Scientist: The target is the CRISPR-associated protein Csx16 from Piscirickettsiaceae: MSTLLVTRHVGTIDWLERQGFRVEKVLQHLDIDSVLTGDKVVGNLPIQLAAEVCEKGGRYFHLEVAVPFEYRGKELSAELLDEFNAQISEFKITRVVDGA

The starting nanobody, numbered sequentially along its chain, is: QVQLQESGGGLVQAGGSLRLSCVASGRTSSIWAMVWFRQAPGKERKFVAAIRDEATAYAESVKGRFTISRDNAKNTVHLQMNSLKPEDTAVYYCHSAWRDSPEDYWGKGTQVTVSS

This is the structural model for those sequences.
Amino acid sequence: MSTLLVTRHVGTIDWLERQGFRVEKVLQHLDIDSVLTGDKVVGNLPIQLAAEVCEKGGRYFHLEVAVPFEYRGKELSAELLDEFNAQISEFKITRVVDGA
Amino acid sequence: QVQLQESGGGLVQAGGSLRLSCVASGRTSSIWAMVWFRQAPGKERKFVAAIRDEATAYAESVKGRFTISRDNAKNTVHLQMNSLKPEDTAVYYCHSAWRDSPEDYWGKGTQVTVSS
Repeated sequence: MSTLLVTRHVGTIDWLERQGFRVEKVLQHLDIDSVLTGDKVVGNLPIQLAAEVCEKGGRYFHLEVAVPFEYRGKELSAELLDEFNAQISEFKITRVVDGA
Repeated sequence: QVQLQESGGGLVQAGGSLRLSCVASGRTSSIWAMVWFRQAPGKERKFVAAIRDEATAYAESVKGRFTISRDNAKNTVHLQMNSLKPEDTAVYYCHSAWRDSPEDYWGKGTQVTVSS
């Protein structure tokens, strides 16, 4: 079981460690085939990919942060993530299949 | 393809310093970030430090003691480790991720042993 961080900012690694996560792998993009049962995946994934994580028995943790316009495209340090009130929540996401 | 090779590990007394290097070869222009992890015997792999361009991040246990830097001309990332403690004893791994791709790469690791 591993904690995989999918991020575009290296400051997120530091911030997650402060929240009690042990980051074991960092990716810019998730390869869904690499997710194993019991893995924790942290990021801001498209909902379809987050649902696939859950389908494979992984746990999805969504990182939410309201980034001010003047900071878009810039590296976000752990201090900036705190300033912007970054939040992390675990979600269980299931694709609803037609069949009703 | 990218290959990563760590070097610079060894045996050092507590309070000493070591400088680790990670050299990337192959199609390195697509490397997004370089990350150091370490794994002590019988423990899980833990984050140490990361660098992307000039942005850096450190685990709390190494802040102020370790410095990560990049030499783009040599496709090399360095980890300067000062004020070493026995708790820093581990195999240190270099890890890289590609821009705009799910690919990632790992080195074979380099042993760091800090004696009291």

All structures and binding outcomes here are computed, with no experiment behind them.

What does D100Y do in the binder's CDR3, where Asp100 hydrogen-bonds through its backbone to target Gln28?

Colleague: It is predicted to impair binding. The variant has no reliable pose, so poor room for the ring is only a guess.

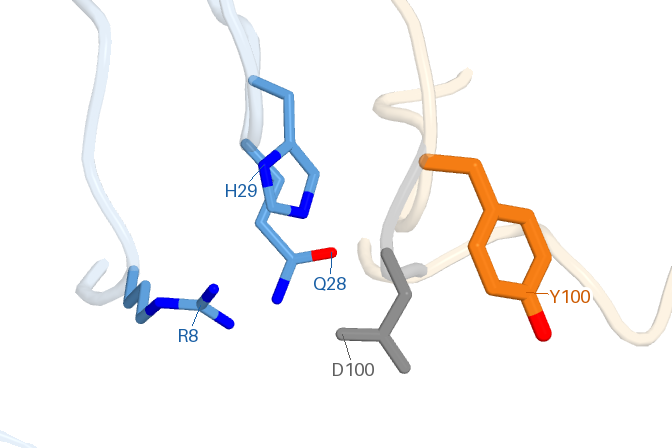
D100Y laid onto the earlier pose near target Arg8, Gln28 and His29, with the old side chain gray, the new orange and target residues blue. Dashes in these pictures mark polar contacts in a single prediction; some don't hold up in repeat predictions, and the text doesn't count them.

Scientist: And W32R+A57N+A97G+S101N? Trp32 in CDR1 packs against target Thr7, Arg8, Val26 and Gln28, and Ala57 in CDR2 against Val10. In CDR3, Ala97 grazes target Val26 through Gln28, and Ser101 grazes His29.

Colleague: The modelled interface deteriorates. The pose is again uncertain, and no single edit can be blamed.

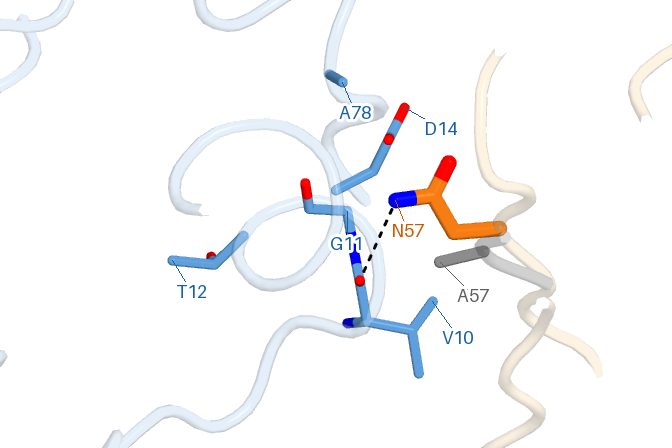
A57N near target Val10, Gly11 and Asp14.

Scientist: What about Y58F+D100V+P102N+D104L? Tyr58 in CDR2 skims target Asp14, and Asp100 bonds to Gln28. In CDR3, Pro102 rests on target His29 and Asp31, while Asp104 packs against Lys25 and Leu27, forming a salt bridge with the lysine.

Colleague: Predicted binding is about unchanged. Phe58 still skims Asp14, Val100 has no lasting contact, Asn102 only brushes Asp31, and Leu104 keeps the packing. The lost polar bonds seem dispensable, at least in this combination.

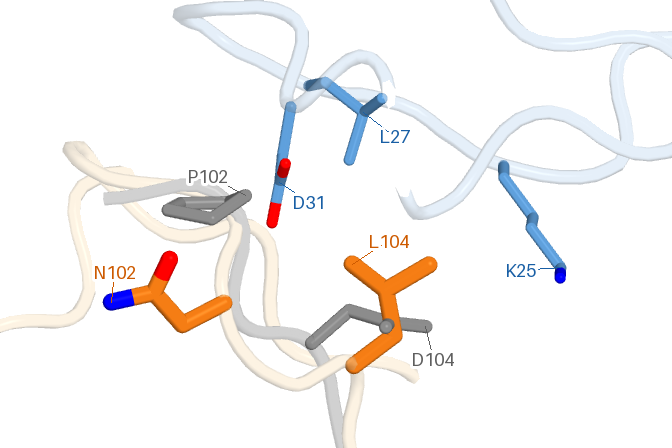
P102N+D104L near target Lys25, Leu27 and Asp31, with the old binder laid onto the new pose.

Scientist: How does A57D fare, replacing the alanine against target Val10?

Colleague: It is predicted to impair binding, and no dependable pose emerges. A carboxylate probably suits neither that hydrophobic contact nor the nearby target Asp14.

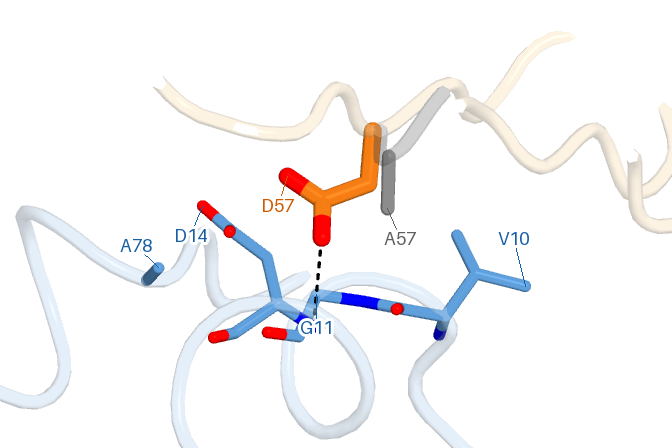
A57D near target Val10 and Asp14.

Scientist: And W32H, changing the ring against target Thr7, Arg8, Val26 and Gln28?

Colleague: The modelled interface holds level. His32 makes no steady contact, while binder Arg52 gains a hydrogen bond to the target's Arg8 backbone. The tryptophan apparently matters less than its contacts suggest.

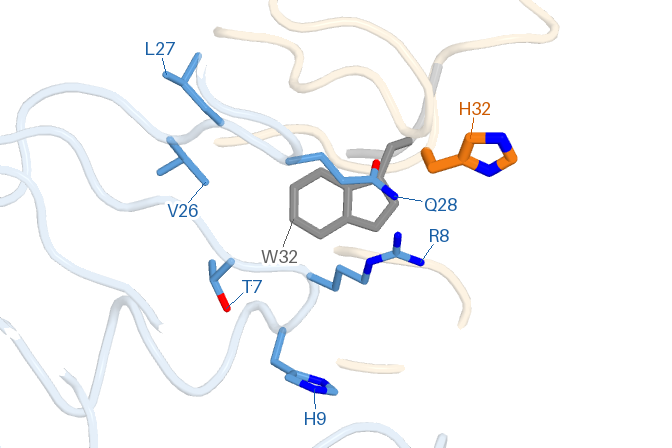
W32H near target Thr7, Arg8, Val26 and Gln28.

Scientist: In CDR3, Arg99 only brushes target Gln28. What comes of R99T?

Colleague: There is little predicted change, although Thr99 makes a backbone hydrogen bond to target His29. The starting design remains the running best.

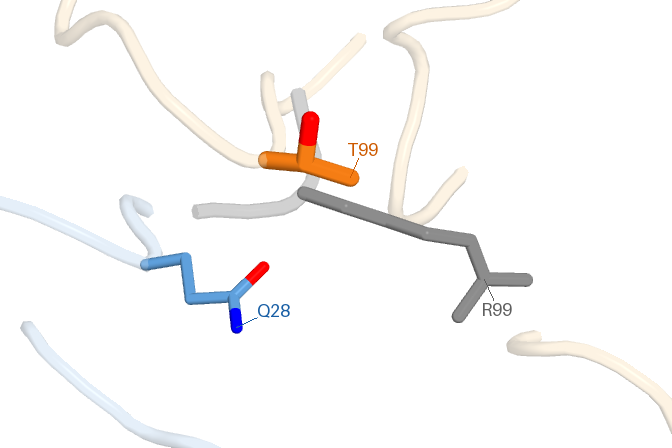
R99T near target Gln28.

Scientist: What about A33M in CDR1, where the alanine just reaches target Val10?

Colleague: The modelled interface improves greatly, making this the running best. Met33 packs against target Val10 and Val26, probably filling hydrophobic space that alanine leaves empty. Binder Arg45 and Arg52 gain hydrogen bonds to the backbones of target Glu24 and Arg8, respectively, though binder Ala50 leaves Val10.

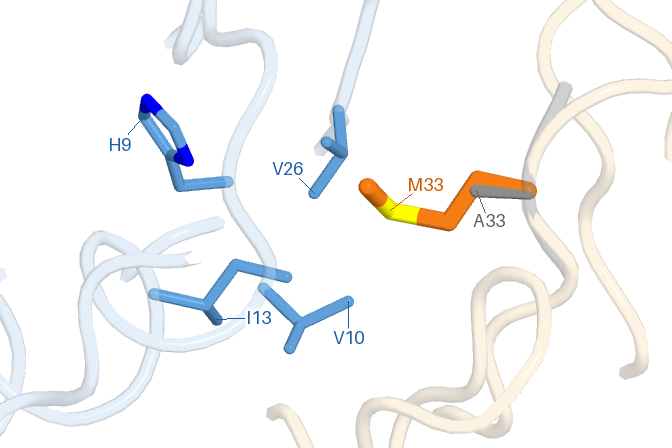
A33M near target Val10, Ile13 and Val26.

Scientist: On that design, what does A97P do? Ala97 lightly touches target Val26, Leu27 and Gln28.

Colleague: It is predicted to impair binding severely. Pro97 packs against Val26, but binder Asp100 loses its bond to Gln28, Pro102 leaves target His29, and Asp104 leaves Leu27. The rigid ring probably distorts CDR3.

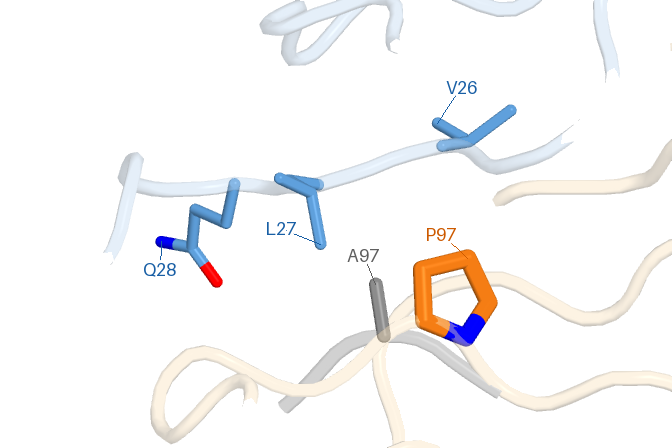
A97P near target Val26, Leu27 and Gln28.

Scientist: And W32P+R52L+R99K+S101T? Trp32 now lies against target Arg8 and Gln28. Arg52 in CDR2 bonds to the Arg8 backbone and pairs with target Glu75. Arg99 and Ser101 graze target Gln28 and His29, respectively.

Colleague: This variant is predicted to improve binding and becomes the running best. Pro32 and Thr101 make only glancing contacts, while Leu52 and Lys99 pack against Arg8, despite the lysine's like charge. Binder Met33 extends to Arg8 and Gln28, and Ala50 regains Val10, though Asp100 loses its bond. Better seating of the methionine may help, but the edits cannot be credited separately.

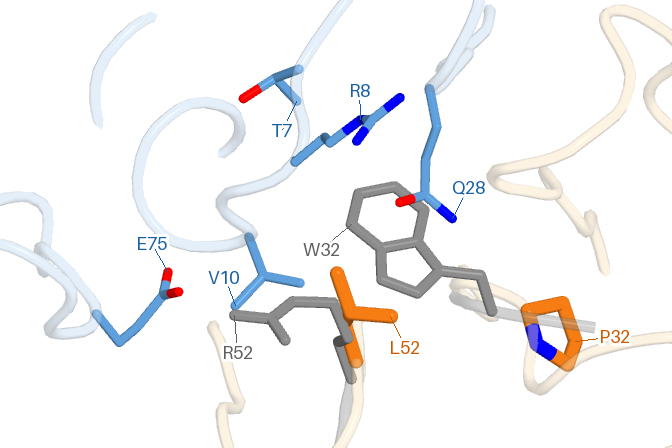
R52L+W32P near target Arg8, Gln28 and Glu75.

Scientist: Ala97 now packs against target Leu27 and makes a backbone hydrogen bond to Gln28. What does A97P do here?

Colleague: The modelled interface deteriorates sharply. Pro97 touches target Val26 through Gln28 but loses the bond, plausibly because proline has no amide hydrogen. Binder Val35 and His95 also lose their packing on Val26, and Met33 leaves Gln28.

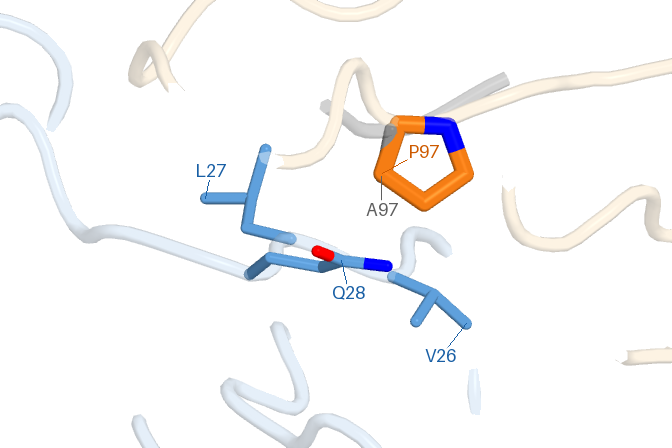
A97P near target Val26, Leu27 and Gln28.

Scientist: And A97S, at that same alanine against target Leu27 and Gln28?

Colleague: The modelled interface improves, so this edit joins the running best. Ser97 keeps both contacts and hydrogen-bonds to the target's Val26 backbone, while binder His95 gives up its bond there. A small hydroxyl probably reaches the strand without crowding it.

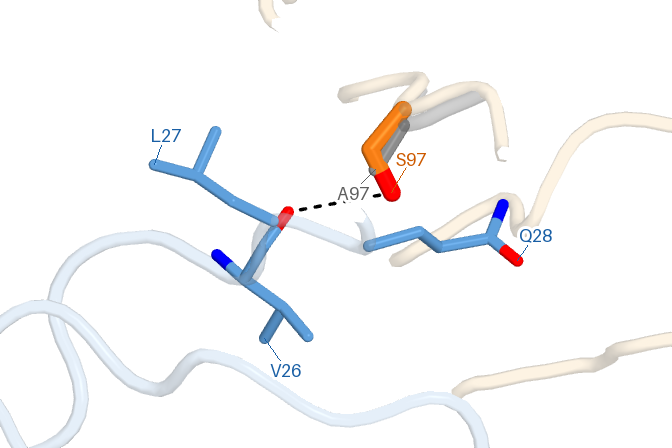
A97S near target Val26, Leu27 and Gln28.

Scientist: What about M33S+L52I+P102S+D104Y? Met33 spans target Thr7, Arg8, Val10, Val26 and Gln28, and Leu52 meets Arg8. Pro102 rests on target His29 and Asp31, and Asp104 on Leu27 and its salt-bridge partner Lys25.

Colleague: The variant is predicted to impair binding greatly. Ile52 spreads over target Arg8 through Val10, Ser102 keeps the proline's contacts, and Tyr104 keeps the packing and hydrogen-bonds to Lys25. Ser33, however, only grazes Gln28. Losing methionine's bulk is the likeliest cause, though it is not isolated here.

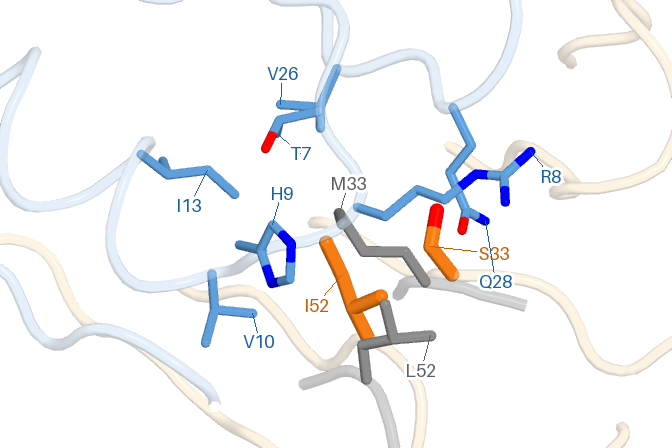
M33S+L52I near target Arg8, Val10, Val26 and Gln28.

Scientist: And P32L+L52N+S97I+P102K? Pro32 brushes target Gln28, Leu52 meets Arg8, Ser97 bonds to Val26 and Gln28, and Pro102 rests on His29 and Asp31.

Colleague: The modelled interface deteriorates. Leu32 packs against Gln28, Asn52 hydrogen-bonds to target Glu75 and the Arg8 backbone, and Lys102 keeps only Asp31. Ile97 packs along the strand without serine's bonds, and binder Met33 and Val35 leave Val26. Crowding by isoleucine could contribute.

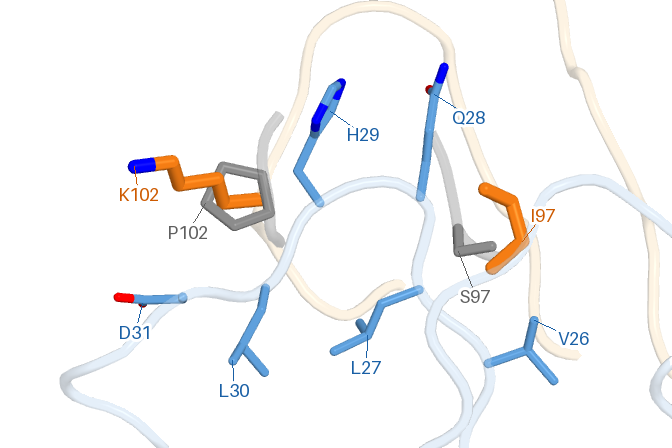
S97I+P102K near target Val26, Leu27, Gln28 and Asp31.

Scientist: What does S97R do, given the serine's bonds to target Val26 and Gln28?

Colleague: The modelled interface deteriorates badly. Arg97 forms a salt bridge with target Asp31 but loses both bonds, while binder Pro102 leaves Asp31 and Asp104 leaves target Leu27. The long side chain seems to displace its neighbours.

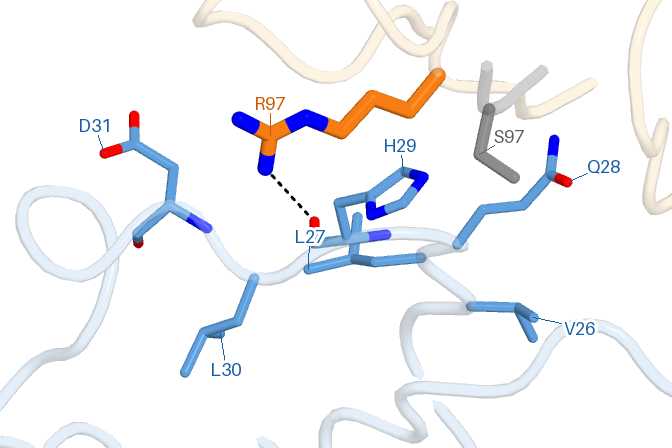
S97R near target Leu27 and Asp31.

Scientist: And S97V, replacing that same hydrogen-bonded serine?

Colleague: It too is predicted to impair binding severely. Val97 keeps the backbone bond to target Gln28 but not the bond to Val26. It packs against both, while binder Met33 leaves them and Val35 leaves Val26. Even a small branched side chain appears too bulky.

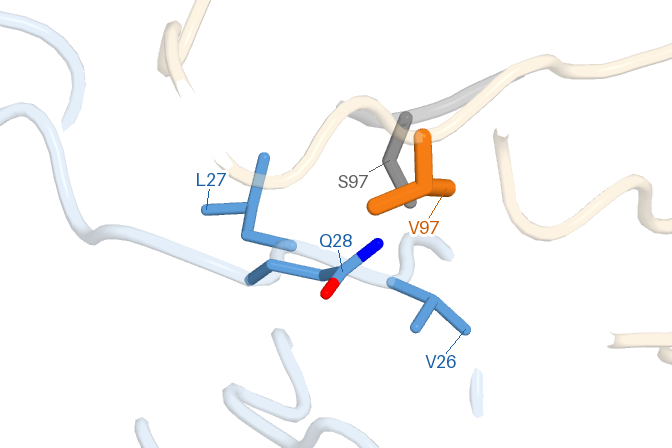
S97V near target Val26, Leu27 and Gln28.

Scientist: Leu52 packs against target Arg8. What happens with L52A?

Colleague: Predicted binding stays about the same. Ala52 merely grazes target Val10, so the leucine's packing seems to contribute little.

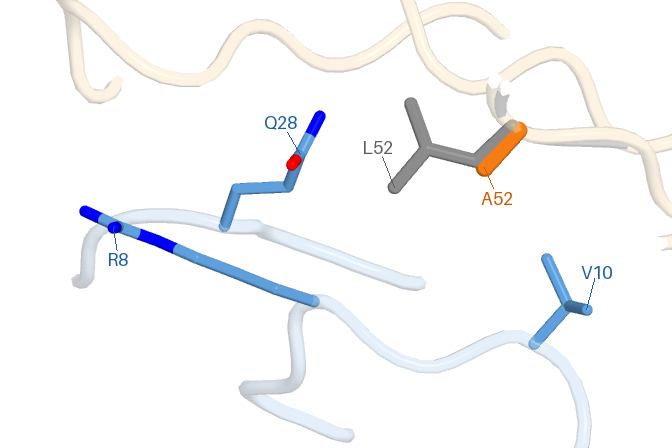
L52A near target Arg8 and Val10.

Scientist: And L52F, from the same leucine against target Arg8?

Colleague: The modelled interface holds steady. Phe52 packs against Arg8 and target Gln28, while Met33 leaves Gln28, so the ring may simply trade one contact for another.

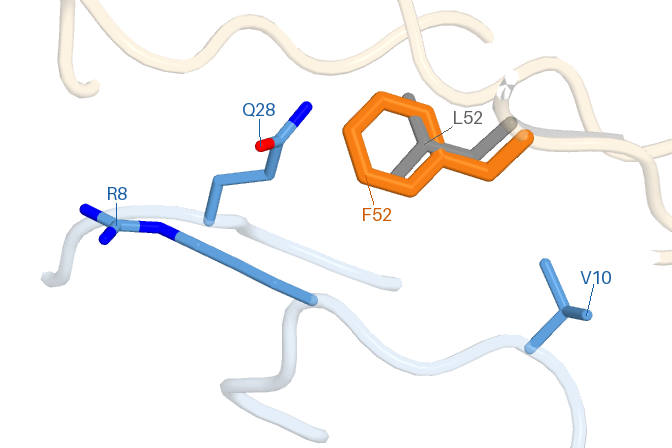
L52F near target Arg8 and Gln28.

Scientist: What about T101F, where the threonine skims target His29?

Colleague: It makes no real predicted difference. Phe101 also only skims His29, suggesting a peripheral position. The running best stays.

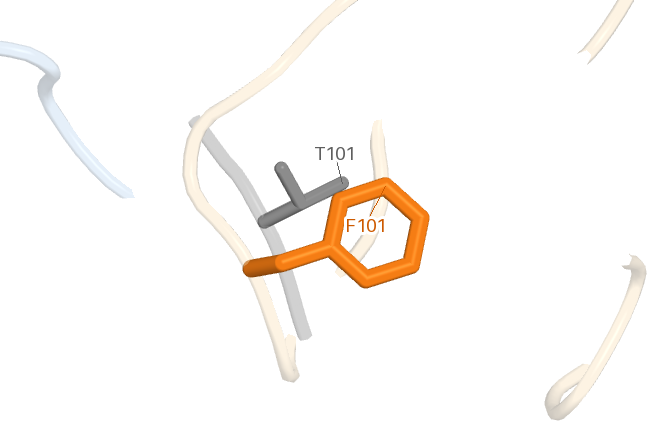
T101F, with no target residue close enough to draw.

Scientist: Which design is best overall?

Colleague: The one carrying W32P+A33M+R52L+A97S+R99K+S101T, whose modelled interface is confident and far better than the start's: QVQLQESGGGLVQAGGSLRLSCVASGRTSSIPMMVWFRQAPGKERKFVAAILDEATAYAESVKGRFTISRDNAKNTVHLQMNSLKPEDTAVYYCHSSWKDTPEDYWGKGTQVTVSS

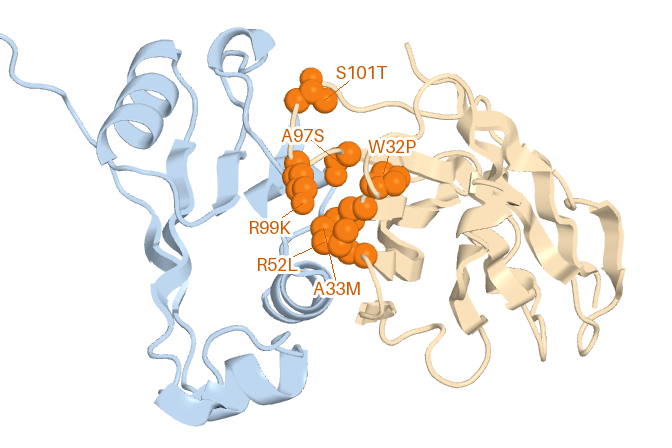
The final complex, target pale blue and binder pale orange, with changed side chains as orange spheres.

Scientist: So what does this target want from a binder?

Colleague: The predictions favor a long hydrophobic side chain, here methionine, at binder position 33, reaching target Val10 and Val26. At 97 they favor a small residue, ideally serine, that hydrogen-bonds along the target's Val26 to Gln28 stretch. Alanine suits 57, beside target Val10.

Around these, binder Phe47 packs against target Ile13 and Glu17, and Glu44, Glu60 and Lys63 pair with target Arg22, Arg18 and Asp14, respectively, though no edit tests them. Binder positions 32, 52, 99 and 101 tolerate some variety.

The predictions argue against proline, branched or long side chains at 97, aspartate at 57, tyrosine at 100 and shrinking Met33. A new contact is of little use if it displaces the packing and hydrogen bonds along that target strand.